Engineer: The target is a hemerythrin family protein from Scalindua.

Target sequence: MIKWDDKYSVNVSMIDEGHKKFIDLINKAARVQKDNNKRASAISEILIEITTFSKKHFRTEETCMVDCKYHDYKSHKDEHNRFSEIIPDYWEELADNELKVIDAILEHLKWWLTNHIQGTDRKYVDCFNKNGLK

Starting minibinder: SEAEKKEKRRQRVIKEVAKLIMQALGFTAQLEPEEKDPEAERLAKELLTLLLAILFNPSDPDADEKIKKARGLLEQFRKAVERVIAERLARQQ

Backbone model:
């Protein structure tokens, strides 16, 4: 479970709300697994939500980066694209319906999100704030 | 071997369905939360329900026929999403 902490904030409320939603979706998936009555169909529905929301959230961040002329926009977008390229692999792995695979998918999502928020996202904060995004 | 042929077919079905799921979710992600279009919602639900059913039974003898049906639903869904986007753009004029 990931608990929201102010250290995750990028000092832009719209983006912080997106990160909170991402965390909520990952925690929702972790609760299903933790109950030991998890089913591939239940995890699939949450993965649909995560996939759909991530595309919307990345578009929001990328739009802000373009509007603010953030100099590392291309590198940041490449990181978003690499995440999006992994998701089809999760769908293929789910077809085998193995609980240890589901555990690995969730741990990777957790690691990726927290690393992205605390590292890559923090690099745009000064640029966004100077351009009036709060 | 016959086992190898069955596994190759199974893997082909899984890969094709995963690709179709990602295309469907790409279209879903283009819609705004307030854009509640009953046809688009119905098509998305029908499409994803079918795709997940195939994903979890990829050795189904009817898998290729069901994939063909899913592609048809995906095309209908794409058109419905495009209509919703066109309506959005007209409102912004």
């Amino acid at each position: 479970m990931i608990k929201w902490d102010d250290k995750y904030s990028v000092n832009v409320s719209m983006i912080d709300e997106g990160h909170k939603k991402f965390i909520d979706l990952i925690n929702k998936a972790a609760r299903v697994q933790k109950d030991n009555n998890k089913r591939a169909s239940a995890i699939s529905e949450i993965l649909i939500e995560i996939t759909t929301f991530s595309k919307k959230h990345f578009r929001t961040e990328e739009t802000c980066m373009v509007d603010c002329k953030y100099h590392d926009y291309k590198s940041h977008k490449d990181e978003h694209n690499r995440f999006s390229e992994i998701i089809p692999d999760y769908w293929e792995e789910l077809a085998d319906n193995e609980l240890k695979v589901i555990d690995a998918i969730l741990e990777h999502l957790k690691w990726w999100l927290t690393n992205h928020i605390q590292g890559t996202d923090r690099k745009y904060v000064d640029c966004f704030n100077k351009n009036g995004l709060k | 071997s016959e086992a190898e042929k069955k596994e190759k077919r199974r893997q082909r079905v899984i890969k094709e369905v995963a690709k179709l799921i990602m295309q469907a979710l790409g279209f879903t992600a283009q819609l705004e939360p307030e854009e509640k279009d009953p046809e688009a919602e119905r098509l998305a639900k029908e499409l994803l329900t079918l795709l997940l059913a195939i994903l979890f039974n990829p050795s189904d003898p009817d898998a290729d026929e069901k994939i063909k049906k899913a592609r048809g639903l995906l095309e209908q869904f794409r058109k419905a999403v495009e209509r919703v986007i066109a309506e959005r753009l007209a409102r912004q004029q």

Analyst: Every structure and outcome here comes from a computational prediction, not an assay.

Engineer: In the binder, Ile21 packs on target Trp91 and Gly26 grazes target Lys55. How would you describe the impact of Ile21Tyr+Gly26Asp on binding?

Analyst: Strongly negative, most likely. No confident pose emerges. Tyrosine may be too bulky beside Trp91, though the aspartate could also be responsible. The starting design remains the parent sequence, meaning the best so far, against which each variant is judged.

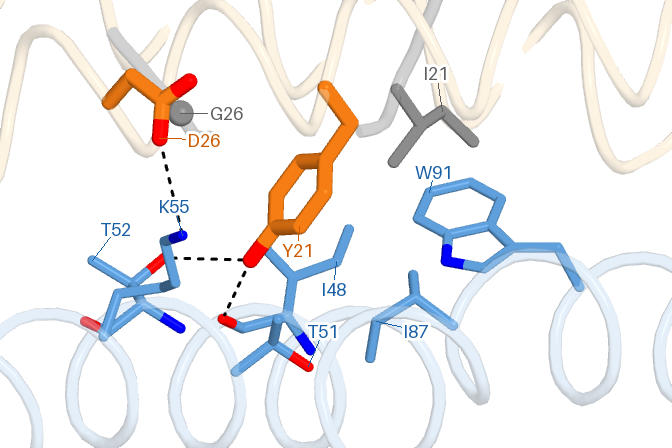
Ile21Tyr+Gly26Asp near target Lys55 and Trp91, with old side chains gray, new ones orange and target residues blue. Dashes in these pictures mark polar contacts in a single prediction; a bond that most other predictions lack is treated as absent in the text.

Engineer: Binder Leu52 rests on target Ser44 and Trp91, and binder Leu55 on target Trp91 and Ala95. What does Leu52Ile+Leu55Ile do to affinity?

Analyst: Reduces it, by prediction. Ile52 only brushes target Ile48, Ile55 keeps only Trp91, and binder Thr28 loses target Thr52. Isoleucine branches closer to the backbone than leucine, so equal hydrophobicity probably comes with a poorer fit.

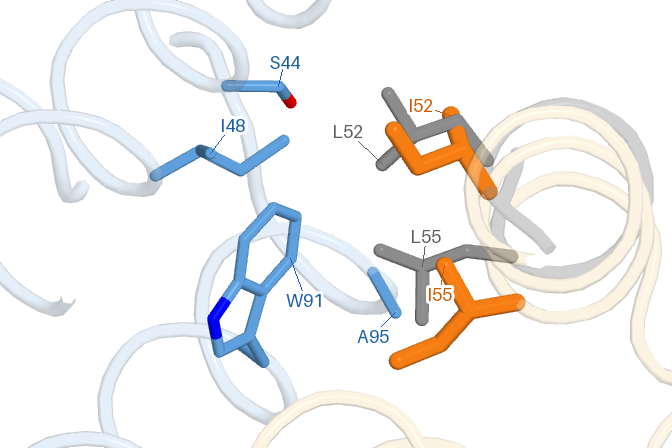
Leu52Ile+Leu55Ile with target Ser44, Ile48, Trp91 and Ala95.

Engineer: Binder Leu25 packs against target Ile48 and Thr51, and binder Phe56 against target Ala40, Leu94 and Ala95. Is Leu25Thr+Phe56Val a gain, a loss or neutral?

Analyst: A predicted loss. Thr25 touches target Thr51 and Thr52 but misses Ile48, and Val56 leaves the phenylalanine's patch. Binder Leu52 also shifts from target Trp91 to Ile48. The smaller side chains seem to cover too little nonpolar surface.

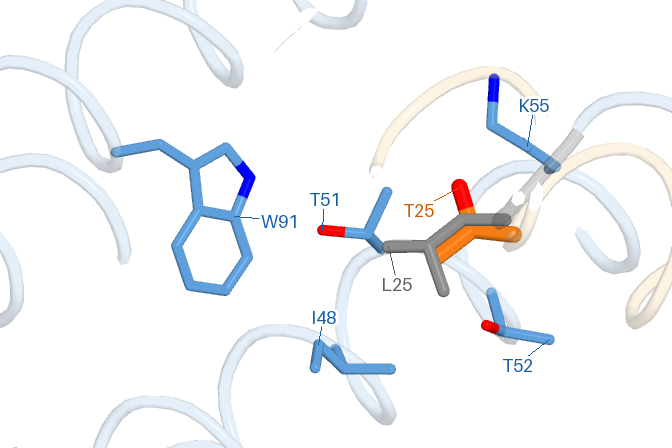
Leu25Thr with target Ile48, Thr51 and Thr52.

Engineer: Binder Ile14 lies against target Glu92 and Ala95, while binder Lys68 has no steady contact. How does Ile14Lys+Lys68Ala affect binding?

Analyst: Positively, most likely, and this becomes the parent sequence. Lys14 keeps both contacts and adds a salt bridge to target Asp96, while binder Ala18 now packs on target Pro88. Lysine plausibly suits this acidic edge because its hydrocarbon stem packs while its tip pairs with a carboxylate. Ala68 makes no steady contact, but its contribution can't be separated.

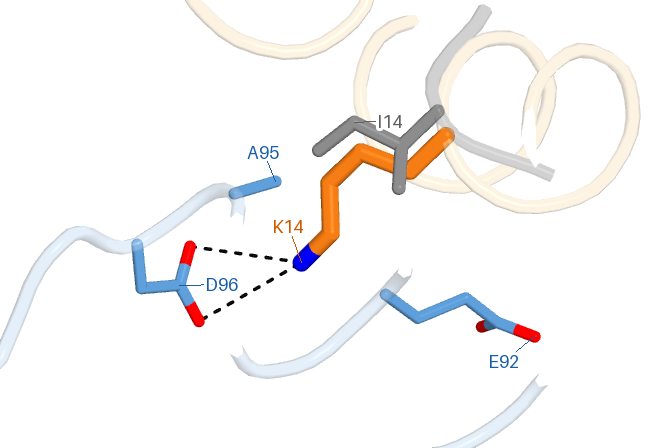
Ile14Lys with target Glu92, Ala95 and Asp96.

Engineer: Binder Glu32, in a loop, has no lasting contact, and binder Leu52 sits on target Trp91. What happens to affinity with Glu32Tyr+Leu52Tyr?

Analyst: It is predicted to fall sharply, with no reliable pose. A rigid ring at 52 may crowd the surface around Trp91, although an effect on the loop is also possible.

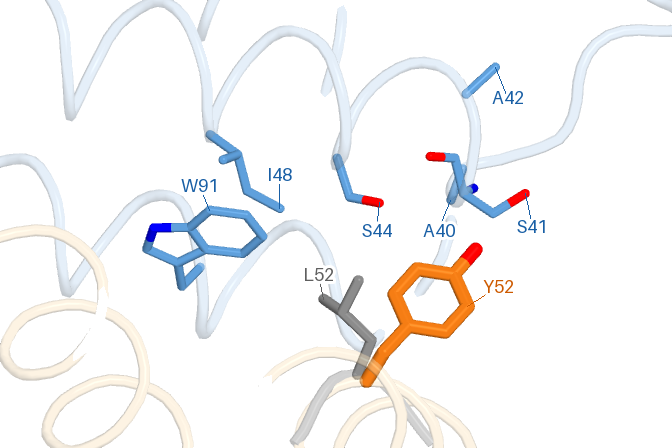
Leu52Tyr laid onto the parent's pose, with target Ser44, Ile48 and Trp91.

Engineer: Binder Lys14 packs on target Glu92 and Ala95 and pairs with Asp96. The backbone of binder Leu31 hydrogen-bonds to target Lys56. Gain, loss or neutral for Lys14Arg+Leu31Phe?

Analyst: Loss, as modelled. Arg14 retains Ala95 and the salt bridge but stops packing on Glu92, and Phe31 keeps the backbone bond. Charge alone may be insufficient at 14, or the loop may accommodate phenylalanine poorly.

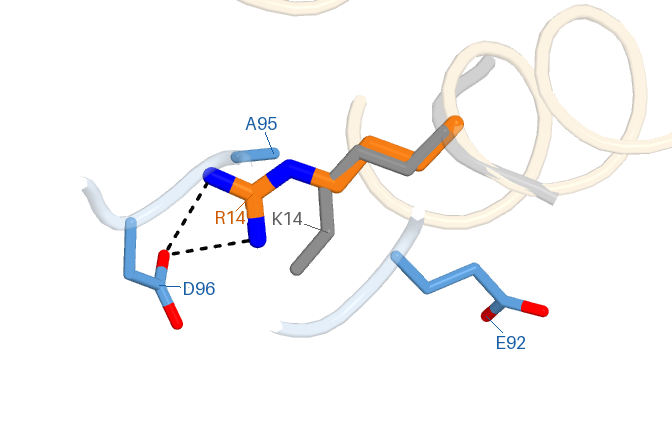
Lys14Arg with target Glu92, Ala95 and Asp96.

Engineer: Binder Leu25 covers target Ile48 and Thr51, and binder Leu31 has its backbone bond to target Lys56. What is the impact of Leu25Glu+Leu31Pro?

Analyst: Very negative, most likely, and the binder can't be placed confidently. Burying a carboxylate against Ile48 would be costly, while proline restricts the backbone and removes its amide hydrogen. Either could disrupt the interface.

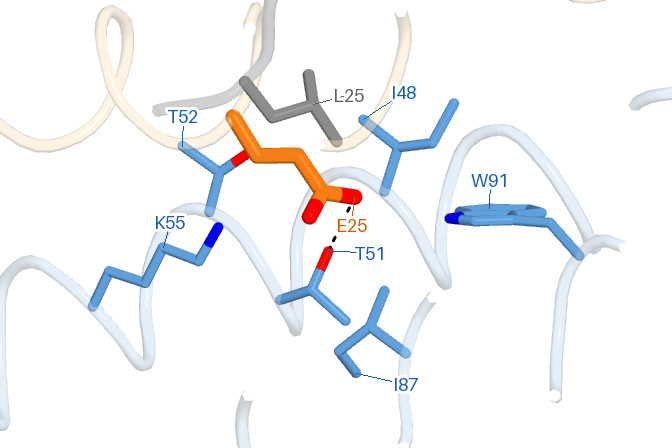
Leu25Glu with target Ile48, Thr51 and Thr52.

Engineer: Binder Ile21 contacts target Trp91, and binder Gln30 just reaches target Arg59. What does Ile21Asn+Gln30Asn do to affinity?

Analyst: Greatly reduces it in the prediction, again without a trustworthy pose. Asparagine is a poor nonpolar partner for a tryptophan ring. It also favors helices weakly, and both changes fall in the first helix.

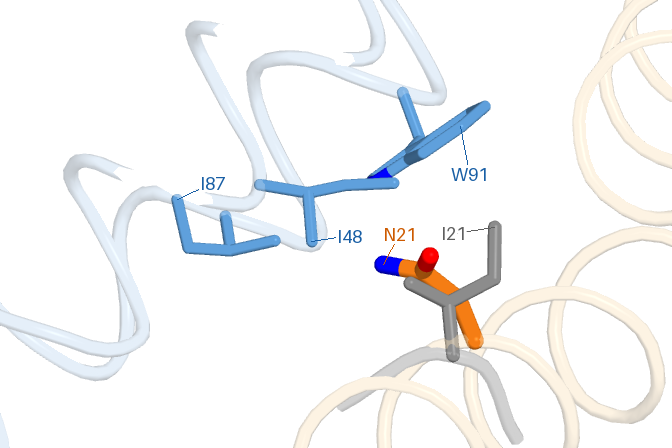
Ile21Asn with target Ile48, Ile87 and Trp91.

Engineer: Binder Lys5 has no steady partner, and binder Gln30 grazes target Arg59. How would you label Lys5Arg+Gln30Met?

Analyst: A predicted gain, and both changes enter the parent sequence. Arg5 still has no steady partner and Met30 still only grazes Arg59, so the contacts don't explain the improvement.

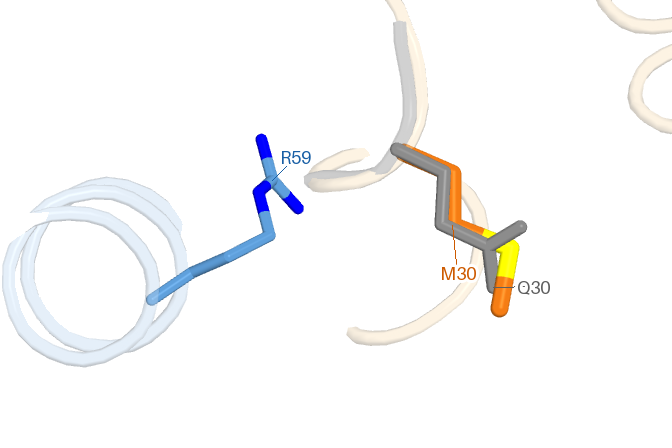
Gln30Met with target Arg59.

Engineer: Binder Ile21 packs on target Trp91, and binder Met22 spans target Thr51, Ile87 and Pro88. How would you describe the effect of Ile21Val+Met22Gln?

Analyst: Strongly negative, most likely. Val21 still meets Trp91. Gln22 keeps Ile87 and Pro88 and hydrogen-bonds to Trp91, but loses Thr51, while binder Ala29 loses target Lys56. A new hydrogen bond apparently can't repay thinner packing and a polar amide in a largely nonpolar site.

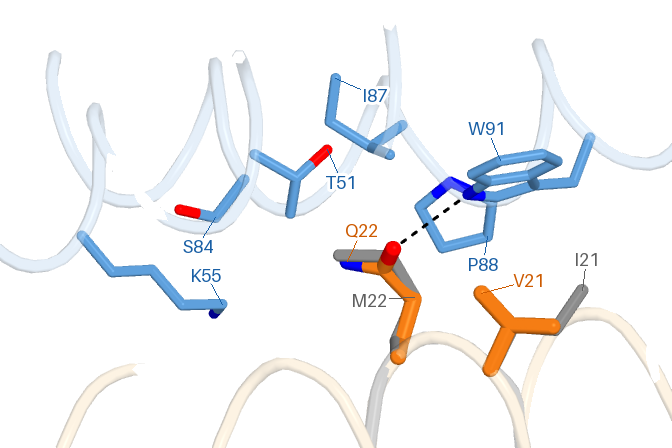
Ile21Val+Met22Gln with target Thr51, Ile87, Pro88 and Trp91.

Engineer: Binder Ala29 sits against target Thr52, Lys55 and Lys56, and binder Phe56 against target Ala40, Leu94 and Ala95. What does Ala29Trp+Phe56Arg do to affinity?

Analyst: Lowers it greatly, by prediction, and the binder adopts a different pose. Trp29 packs on target Thr51, Lys55, Phe58 and Ser84, with hydrogen bonds to Lys55 and Ser84. Arg56 merely skims target Lys38, Ser41 and Glu45. Bulk at 29 or charge at 56 probably upsets the original fit, so a well-connected tryptophan need not mean a better interface.

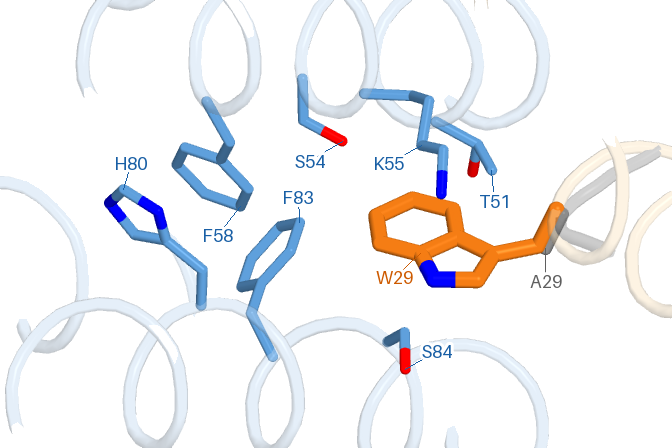
Ala29Trp with target Thr51, Lys55, Phe58 and Ser84, the parent binder laid onto the variant's pose.

Engineer: Binder Leu25 packs on target Ile48, Thr51 and Thr52, and binder Gly26 lightly touches target Lys55. Is Leu25Gly+Gly26Glu a gain, a loss or neutral?

Analyst: A large predicted loss. Gly25 makes only glancing contacts, binder Ala29 loses target Lys55 and Lys56, and binder Phe56 loses target Ala95. Binder Glu26 and Glu32 gain salt bridges to target Lys55 and Lys56, respectively, and binder Leu48 reaches target Ile48. Those additions seem unable to replace the leucine's packing.

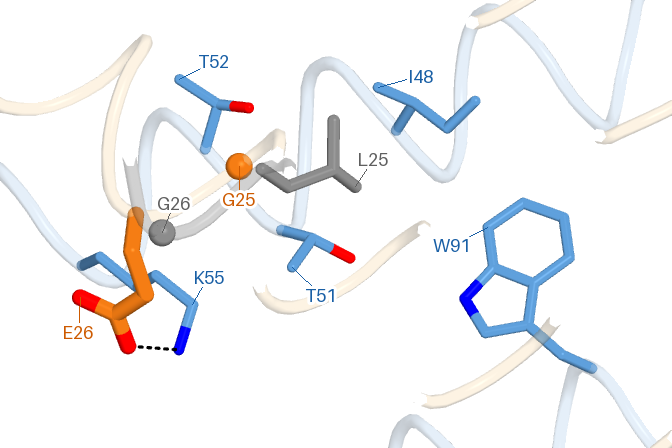
Leu25Gly+Gly26Glu with target Ile48, Thr51, Thr52 and Lys55.

Engineer: Binder Met22 contacts target Thr51, Ile87 and Pro88, and binder Leu25 contacts target Ile48, Thr51 and Thr52. How does Met22Gln+Leu25Ala affect binding?

Analyst: Very negatively, most likely. Gln22 again trades Thr51 for a hydrogen bond to target Trp91, and Ala25 falls short of Ile48. Binder Leu48 and Leu52 pick up that isoleucine, but packing on target Glu92 and Lys55 is lost elsewhere. This suggests that neighbors can't readily stand in for the central hydrophobic pair.

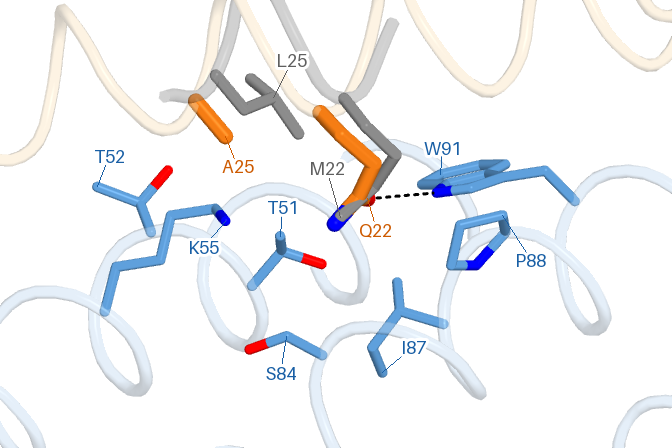
Met22Gln+Leu25Ala with target Thr51, Thr52, Ile87, Pro88 and Trp91.

Engineer: Binder Thr28 packs on target Thr52, and binder Leu52 on target Ser44 and Trp91. What does Thr28Leu+Leu52Lys do to affinity?

Analyst: Raises it, by prediction, giving a new parent sequence. Leu28 stays on Thr52, Lys52 only brushes target Ser44 and Ile48, and binder Ala29 loses target Lys56. The contacts offer no clear explanation. Leucine may stabilize the helix better than threonine, and flexible lysine may be tolerated where isoleucine and tyrosine fit less easily, but neither change can take the credit alone.

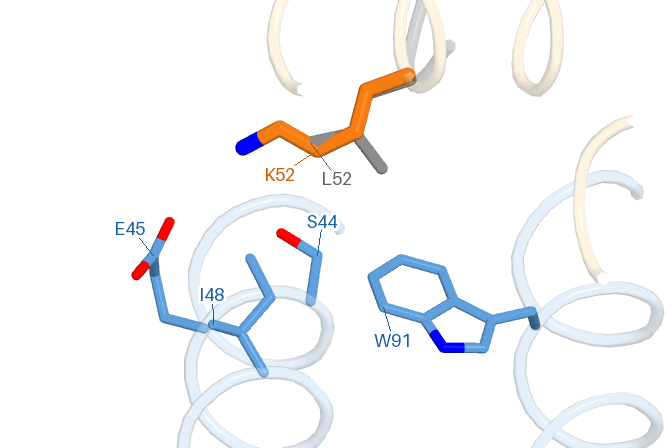
Leu52Lys with target Ser44, Glu45, Ile48 and Trp91.

Engineer: Binder Met30 grazes target Arg59, and binder Phe56 covers target Ala40, Leu94 and Ala95. How would you label Met30Phe+Phe56Met?

Analyst: Neutral in the prediction, so the parent sequence stays. Phe30 packs on Arg59, while Met56 holds only Leu94. A gain at one site may offset a loss at the other, or both changes may matter little.

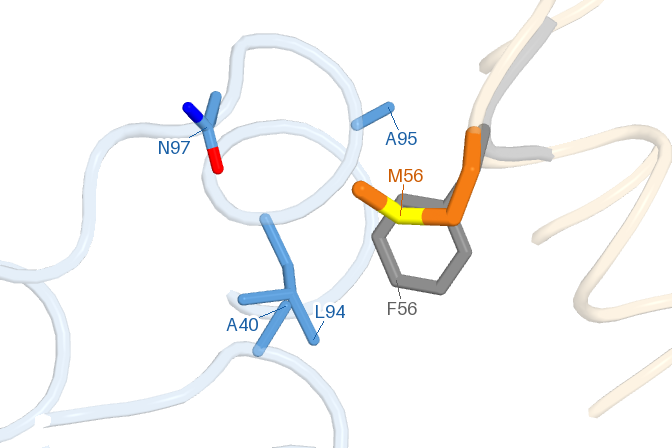
Phe56Met with target Ala40, Leu94 and Ala95.

Engineer: Binder Arg10 forms a salt bridge with target Asp96, and binder Lys15 both packs and pairs with target Glu92. What is the impact of Arg10Met+Lys15Tyr?

Analyst: Strongly negative, most likely. Met10 has no steady contact, Tyr15 packs on Glu92 without a salt bridge, and binder Lys14 loses its packing there. Binder Lys52 and Phe56 gain packing elsewhere, but that apparently can't compensate for removing positive charge opposite the acidic patch.

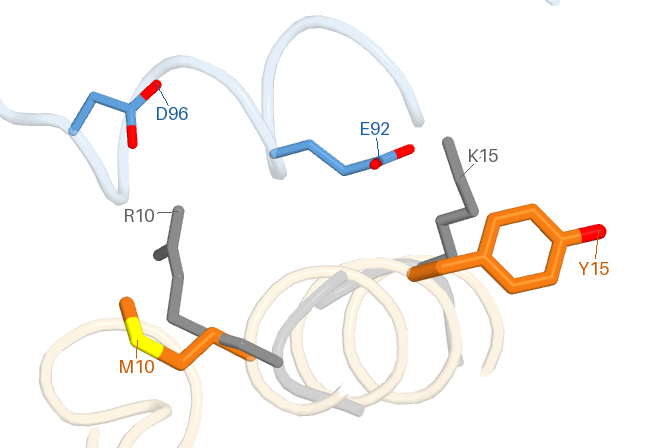
Arg10Met+Lys15Tyr with target Glu92 and Asp96.

Engineer: Binder Met22 reaches target Thr51, Ile87 and Pro88, and binder Lys52 brushes target Ser44 and Ile48. What happens to affinity with Met22Leu+Lys52Gln?

Analyst: It is expected to drop. Leu22 keeps only Pro88, while Gln52 hydrogen-bonds to target Ser44 and Glu45. Binder Phe56 gains target Ser41 and Ser44, but binder Lys15 loses its salt bridge and binder Leu25 loses target Thr52. Methionine's unbranched reach may matter as well as its hydrophobicity, though losing the charge at 52 could contribute.

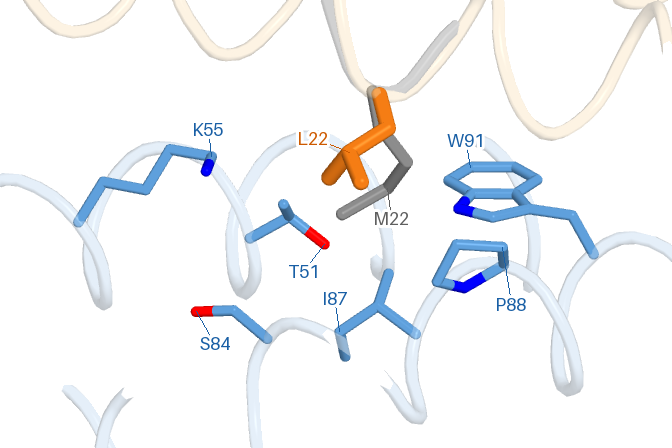
Met22Leu with target Thr51, Ile87 and Pro88.

Engineer: Binder Leu55 packs on target Trp91 and Ala95, and binder Phe56 on target Ala40, Leu94 and Ala95. Gain, loss or neutral for Leu55Asn+Phe56Met?

Analyst: A large loss, as modelled. Asn55 keeps Ala95 but swaps packing on Trp91 for a hydrogen bond to its backbone, and Met56 has no steady contact. Since Phe56Met was tolerated alongside Met30Phe, the polar residue at 55 is the likelier cause, though that isn't established.

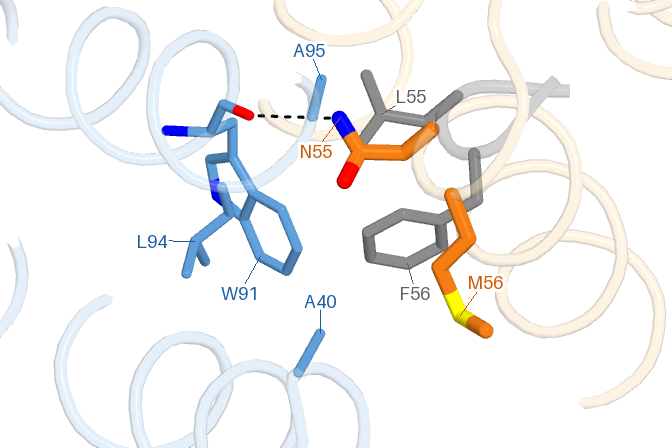
Leu55Asn+Phe56Met with target Ala40, Trp91, Leu94 and Ala95.

Engineer: Which design comes out best overall?

Analyst: The one carrying Lys5Arg+Ile14Lys+Thr28Leu+Gln30Met+Leu52Lys+Lys68Ala. It is predicted to bind far better than the starting design, with a confidently modelled interface.

Final sequence: SEAERKEKRRQRVKKEVAKLIMQALGFLAMLEPEEKDPEAERLAKELLTLLKAILFNPSDPDADEKIAKARGLLEQFRKAVERVIAERLARQQ

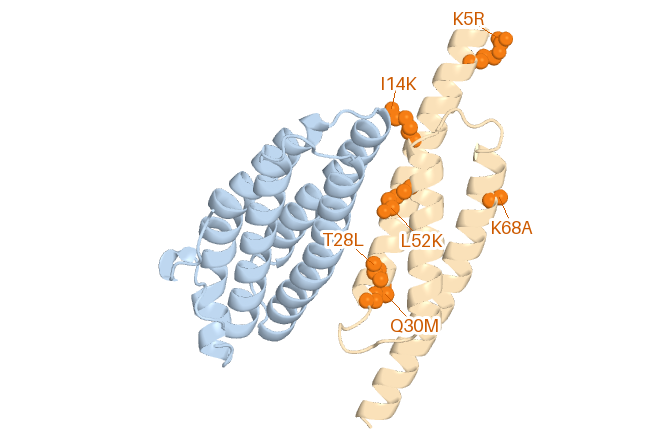
The final complex, with the target pale blue, the binder pale orange and side chains that differ from the start as orange spheres.

Engineer: What does this target want from a binder?

Analyst: The predictions favor a close-fitting hydrophobic center, with the caveat that every change came paired with another. Binder Ile21 and Leu55 cover target Trp91, binder Met22 stretches across target Thr51, Ile87 and Pro88, and binder Leu25 covers target Ile48, Thr51 and Thr52. Binder Phe56 suits target Ala40, Leu94 and Ala95, with methionine tolerated in one pairing.

Beside that center, they favor long, positive side chains: binder Arg10, Lys14 and Lys15 facing target Glu92 and Asp96. At the other end, binder Leu28 and the small Ala29 rest on target Thr52, and the backbone of binder Leu31 bonds to target Lys56. Binder position 52 can take a flexible lysine, at least alongside Leu28.

They disfavor shrinking the central side chains or making them polar, even for a new hydrogen bond or a nearby salt bridge. Variants with large rings at binder positions 21, 29 or 52, or with charge stripped from 10 and 15, also fare poorly in the predictions.